# Shaping a minibinder against a deaminase-reductase domain

Target sequence: MLLMKQGPEVKTMANILLARNLATSLGGSSRALSPKSDRIRFHQIRTLAKAILIGGQSYRNEPYSKLSLPLYISSRTLNEGAVGNKFIFNQDPAWLINRALLEQGYPVLIEGGVNFISSLIAESLIDRLYITRVNQDGDGHLFDESNLHKNYERQSIEIIDGVSFESWGVKLKSSD

Starting binder, 64 residues: MPFESELDRRRFRRGARAGFKRRDRRGRPLSPEQKRRLLAADLRFFREYAANDPDAVAILAALA

Predicted structure:
Amino acid sequence: MLLMKQGPEVKTMANILLARNLATSLGGSSRALSPKSDRIRFHQIRTLAKAILIGGQSYRNEPYSKLSLPLYISSRTLNEGAVGNKFIFNQDPAWLINRALLEQGYPVLIEGGVNFISSLIAESLIDRLYITRVNQDGDGHLFDESNLHKNYERQSIEIIDGVSFESWGVKLKSSD
Amino acid sequence: MPFESELDRRRFRRGARAGFKRRDRRGRPLSPEQKRRLLAADLRFFREYAANDPDAVAILAALA
């Protein structure tokens, strides 16, 4: 009795912040673009996750030392290993997703960087995208939305104080 | 349920294939022996993920 098929449970999620000009950072930091409402939602989304996945650059550049969730890092340059709840693999992002799902269950949350997320969007490997859009410009690398629109459909939008909070799913295929 | 949809199966296959096609730290292709050992290690970790789903077992076998 659903008006639309709800589909299978979400297993992979990503959270991304976009400036008006589609930059993902300002002055080298995504935090500089992130208003308080985004910080609240960012932490709420983390409470849904069983594990967090990131690239090596994000691990080097962002404060993950205090994270209590299991952290999976895909890096070609960092030495493989485990320290506490942080696991570094010299492996492809898609392999990392399989490993995290097996070990931790679902959903898992991909937090970045932008190249990590963009590659997964291009292959439709993220089930749910949470996108925050802020009404200011950044100066970092621009996010290319072409694969987002090709492979995904927006399922919801909420606007709070000029900030847009969007939820996107993989485009529904006719499977009846 | 880890394999509820074709998207779930496609994602699993893509990640498993990446593990099979990896290169050593100097960028050289892995030998057949190295690939067999990597697949065996991956199967130990993915068995629970794929257990009780004949399609998932077939996906792993086809990628070997």

The target is a bacterial bifunctional deaminase-reductase C-terminal domain-containing protein from Actinomycetota. The site centers on its helix spanning A94 to E103, along with nearby loops and strands. Two binder helices and their adjoining loops face this surface.

All structures and outcomes here come from computation, and no affinity has been measured. Each round makes substitutions in the template, the best design so far, which is replaced only when a variant beats it.

## The first helix and the loop after it

Binder R25, in the loop, hydrogen-bonds to target N90. How does R25L fare against the template? It is predicted to fare far worse, with no reliable binding arrangement. Leucine cannot supply that hydrogen bond and may suit this polar edge poorly.

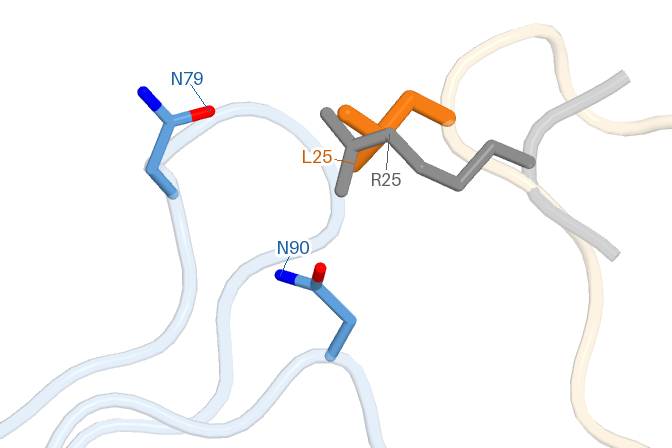
R25L near target N79 and N90, with the old side chain gray, the new one orange and target residues blue. Dashes in these pictures mark polar contacts in a single prediction; the text follows the consensus of the predictions, so the two can differ.

Binder R10, on the first helix, has no consistent contact. If only predicted gains count, does R10F qualify? It doesn't; modelled binding drops sharply and the binder's placement becomes uncertain. The starting contacts do not explain why.

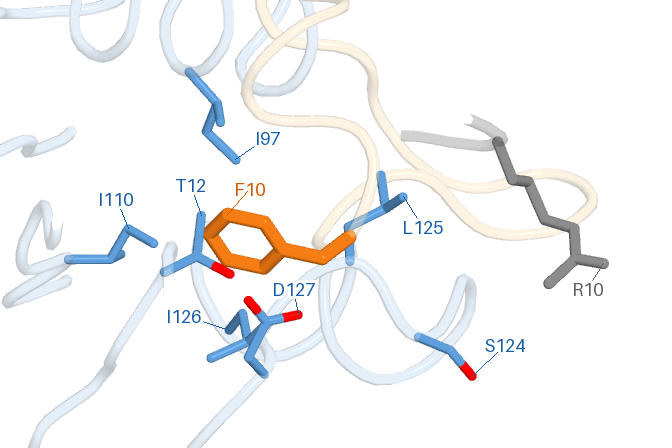
R10F overlaid on the template's pose, near target S124, L125 and D127.

On the same helix, binder F12 rests against target N98 and makes a backbone hydrogen bond with it, while loop residue R22 leans on target Q91. Does F12L with R22E improve binding? No, the prediction is far worse, with no dependable complex. The lost ring or the reversed charge could be responsible.

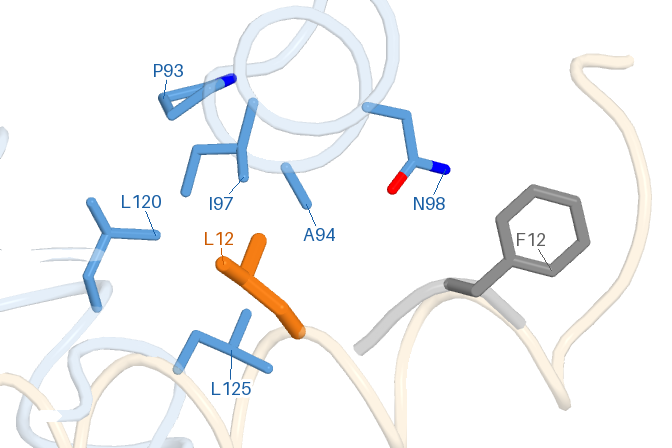
F12L overlaid on the template's pose, near target A94, I97 and N98.

Binder A16, also on the first helix, only grazes target N98. How does A16I compare? Predicted binding is about equal, so alanine stays. Isoleucine still only brushes N98, suggesting that the extra bulk finds little to hold. Elsewhere, binder R22 gains a salt bridge to target E80 and binder R25 loses its hydrogen bond, to no net benefit.

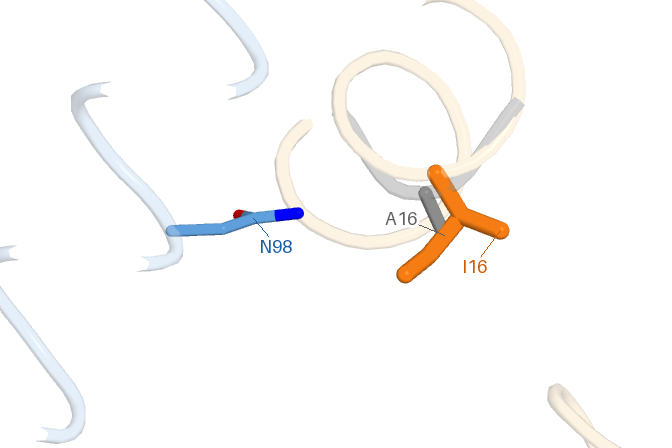
A16I beside target N98.

Binder R11 lies against target T12, I97 and L125 and forms a salt bridge with D127. Does R11Q make the cut when paired with R22H, which alters the loop contact with target Q91? It doesn't; computed binding falls steeply and no convincing pose emerges. Glutamine is shorter and cannot form the salt bridge, though R22H may share the blame.

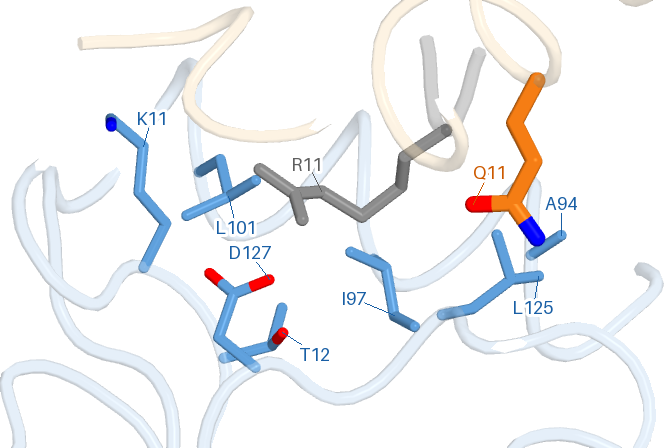
R11Q overlaid on the template's pose, near target T12, I97, L125 and D127.

## Both helices and the target's central helix

On the binder's second helix, A40 has no lasting contact and F46 sits against target N98 and L102. Does A40E with F46Y improve binding? Yes, according to the prediction, and both enter the template. Y46 stays against N98 and adds a hydrogen bond to it, while E40 makes no consistent contact. The new hydroxyl is a plausible cause, but neither substitution is tested alone.

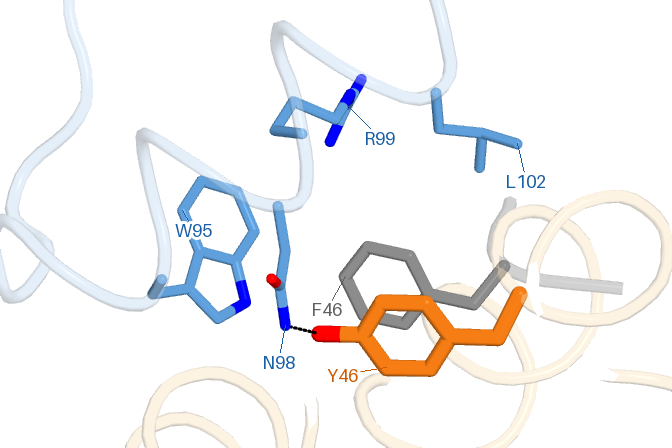
F46Y among target W95, N98, R99 and L102.

With binder Y46 now packed and hydrogen-bonded against target N98, how does Y46K fare? Far worse in the model, which finds no trustworthy arrangement. Both phenylalanine and tyrosine support a complex, so the position probably needs a ring's broad surface, which flexible, charged lysine lacks.

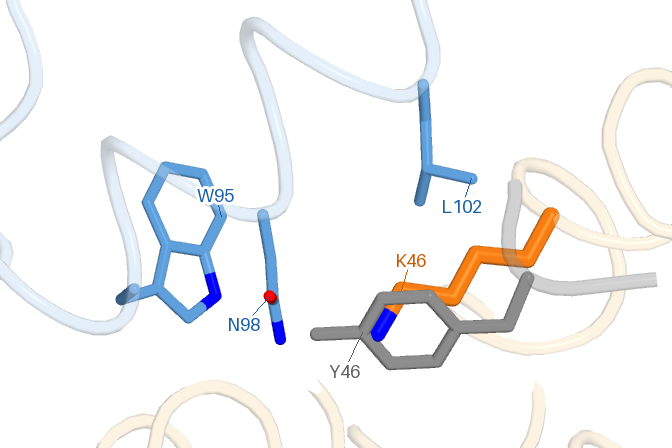
Y46K near target W95, N98 and L102.

On the first helix, binder R14 forms salt bridges with target D92 and E123 and touches A94. Does R14F qualify as an improvement? It doesn't; predicted binding is much poorer and the pose is in doubt. A neutral ring presumably leaves those acidic side chains without their partner.

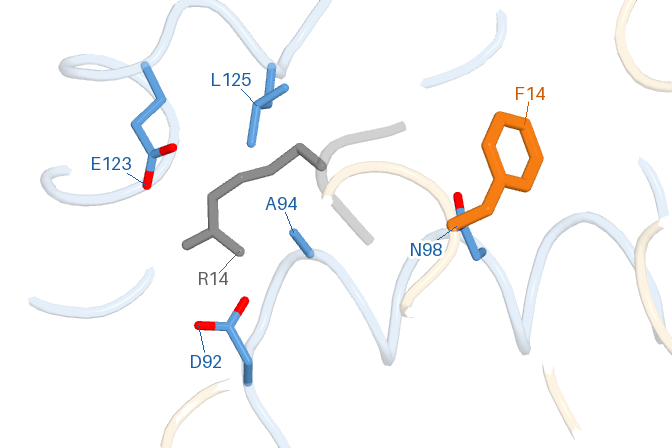
R14F overlaid on the template's pose, near target D92, A94 and E123.

In the current template, binder R10 hydrogen-bonds to the backbone of target S124. Does R10E improve binding? No, it is predicted to make binding far worse. E10 holds no steady contact, and binder E4 loses its hold on target P8 and E9. Neither glutamate nor the earlier phenylalanine can donate a side-chain hydrogen bond, and both remove a positive charge near acidic target residues, which may explain both results.

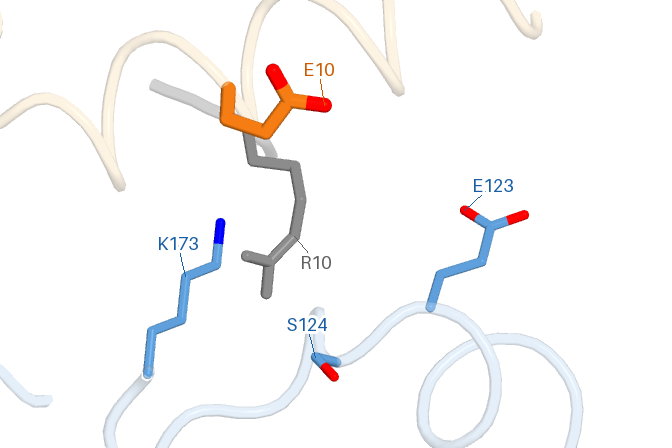
R10E near target E123, S124 and K173.

## The second helix and the patch around target L102

Binder Y49 rests on target L102. How does Y49H compare with the template? It is predicted to fare better and is carried forward. The smaller histidine ring rests on the same leucine, so the contacts offer no clear reason for the gain.

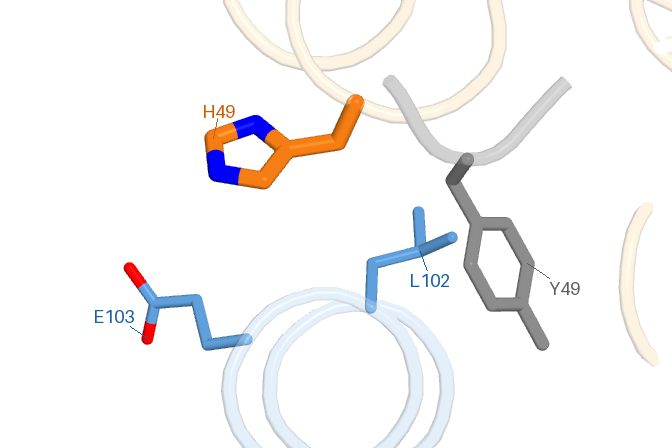
Y49H near target L102 and E103, with the old binder overlaid on the new pose.

Binder F45 spreads across target R99, L102 and E103. Does F45A earn a place? It doesn't; expected binding drops sharply. Alanine reaches only L102, suggesting that the large ring is needed to cover the neighboring side chains too.

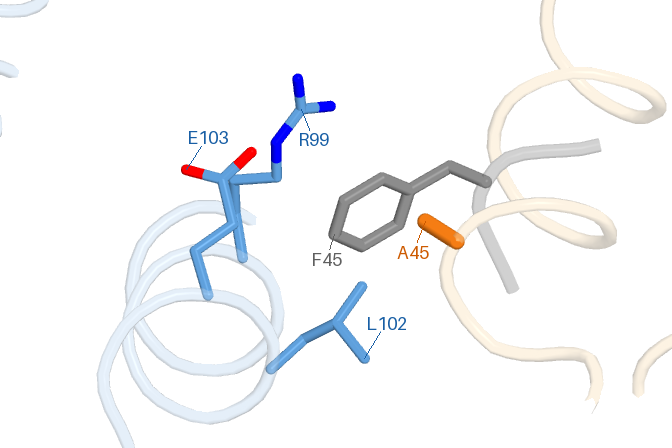
F45A facing target R99, L102 and E103.

Binder A41, a turn earlier, has no regular contact with the target. Does A41E improve binding? No, the prediction is roughly neutral, and alanine stays. Glutamate finds no partner either, which probably explains the indifference.

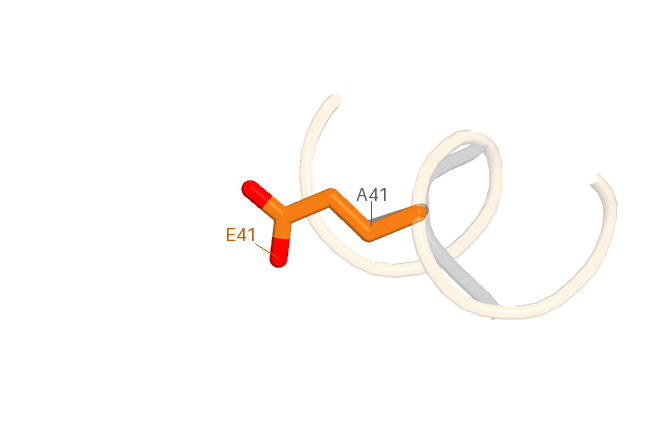
A41E, with no target residue close enough to draw.

Binder L7, on the first helix, touches target V170, while F45 covers target R99, L102 and E103. How does L7A with F45D fare? Far worse by prediction, without a credible pose. Both substitutions remove hydrophobic surface, and aspartate brings negative charge near E103. Losing F45 was already costly, so the effect of L7A remains unknown.

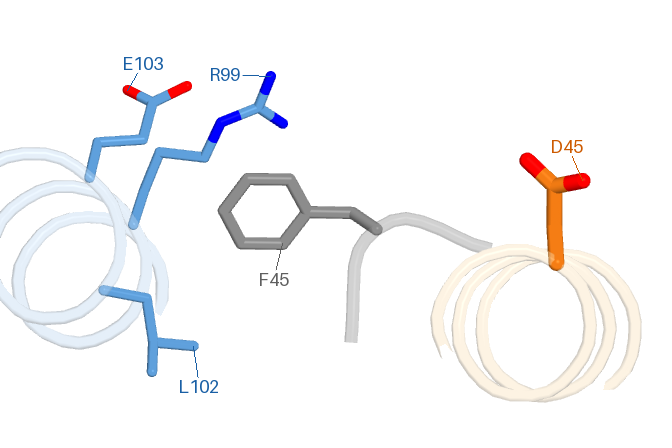
F45D overlaid on the template's pose, near target R99, L102 and E103.

## The first helix and the far end of the second

Binder G15 lightly brushes target A94, W95 and N98. Does G15D qualify together with L7V, which shortens the side chain touching target V170? It doesn't; modelled binding is far poorer and the placement unreliable. Aspartate may crowd the target helix near acidic D92, or valine may fall short of V170; this round cannot separate the two.

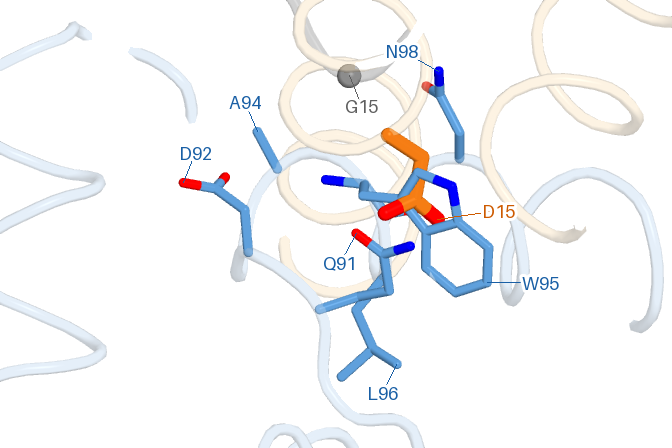
G15D overlaid on the template's pose, near target D92, A94, W95 and N98.

Binder D53, in the loop after the second helix, has no persistent contact. Does D53N improve binding? Yes, in the prediction, and it joins the template. N53 also stays clear of the target. Elsewhere, binder F12 gains packing against target N98 as Y46 loses it, and binder A50 meets target L102. Removing the charge may let the helix settle differently, but any effect appears indirect.

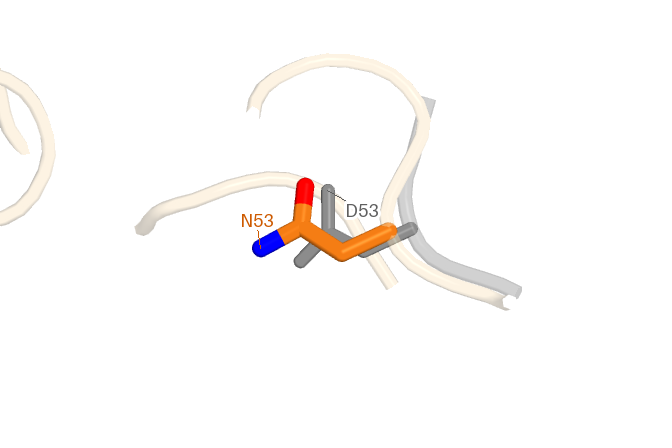
D53N, with no target residue close enough to draw.

Binder R11 now lies along target K11, T12, I97 and L125, still paired with D127. How does R11E fare? It is predicted to fare far worse, with no settled pose. Glutamate shortens the side chain and would likely repel D127.

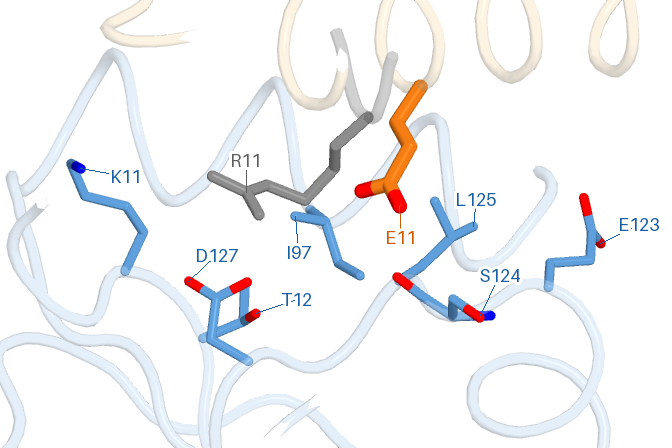
R11E overlaid on the template's pose, near target K11, I97, L125 and D127.

On the second helix, binder D42 hydrogen-bonds to target W95. Does D42Y qualify alongside R11W, which replaces the arginine paired with target D127? It doesn't; predicted binding falls steeply, leaving no reliable complex. Either bulky ring could interfere, though every R11 replacement tried gives up the salt bridge, a plausible common cause.

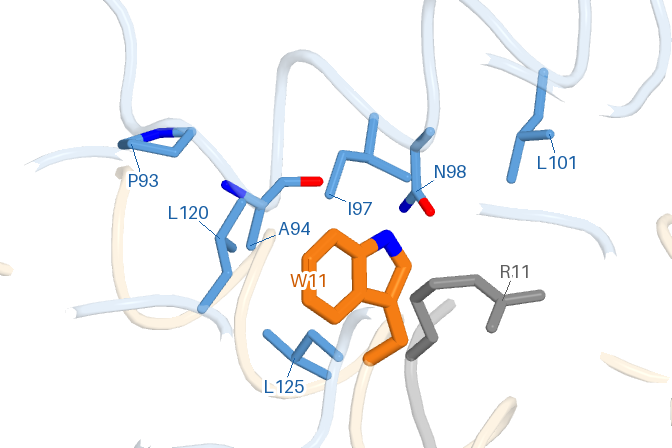
R11W overlaid on the template's pose, near target I97, L101 and L125.

## The whole interface

The best design carries A40E, F46Y, Y49H and D53N. It is predicted to bind far better than the start, with a confidently modelled interface.

Its sequence: MPFESELDRRRFRRGARAGFKRRDRRGRPLSPEQKRRLLEADLRFYREHAANNPDAVAILAALA

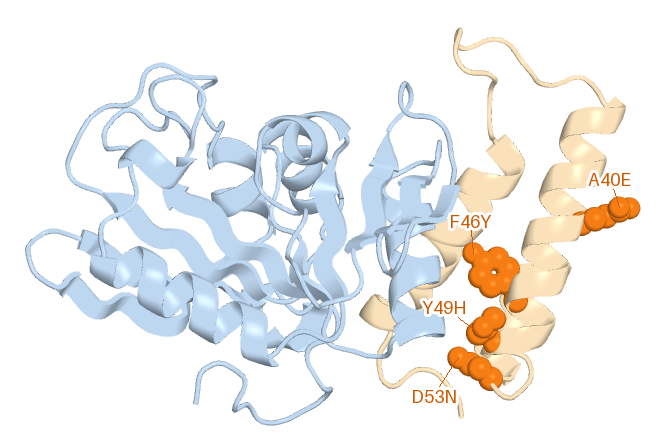
The final complex, target pale blue and binder pale orange, with changed side chains as orange spheres.

On the binder's first helix, the predictions favor arginines: R10 toward the backbone of target S124, R11 across target I97 and L125 to D127, and R14 between target D92 and E123. They also favor keeping loop residue R25, whose hydrogen-bond partner varies between models.

On the second helix, they favor rings against the target's central helix: F45 over R99, L102 and E103, Y46 hydrogen-bonded to N98, and H49 on L102. Just beyond, neutral asparagine is preferred to aspartate at binder position 53.

Binder positions 16 and 41 tolerate the substitutions tried without predicted gain. L7, F12, G15, R22 and D42 are sensible to keep, although they were changed only in pairs. Above all, the predictions argue against putting acidic or hydrophobic side chains in place of the key arginines, or stripping the rings from positions 45 and 46.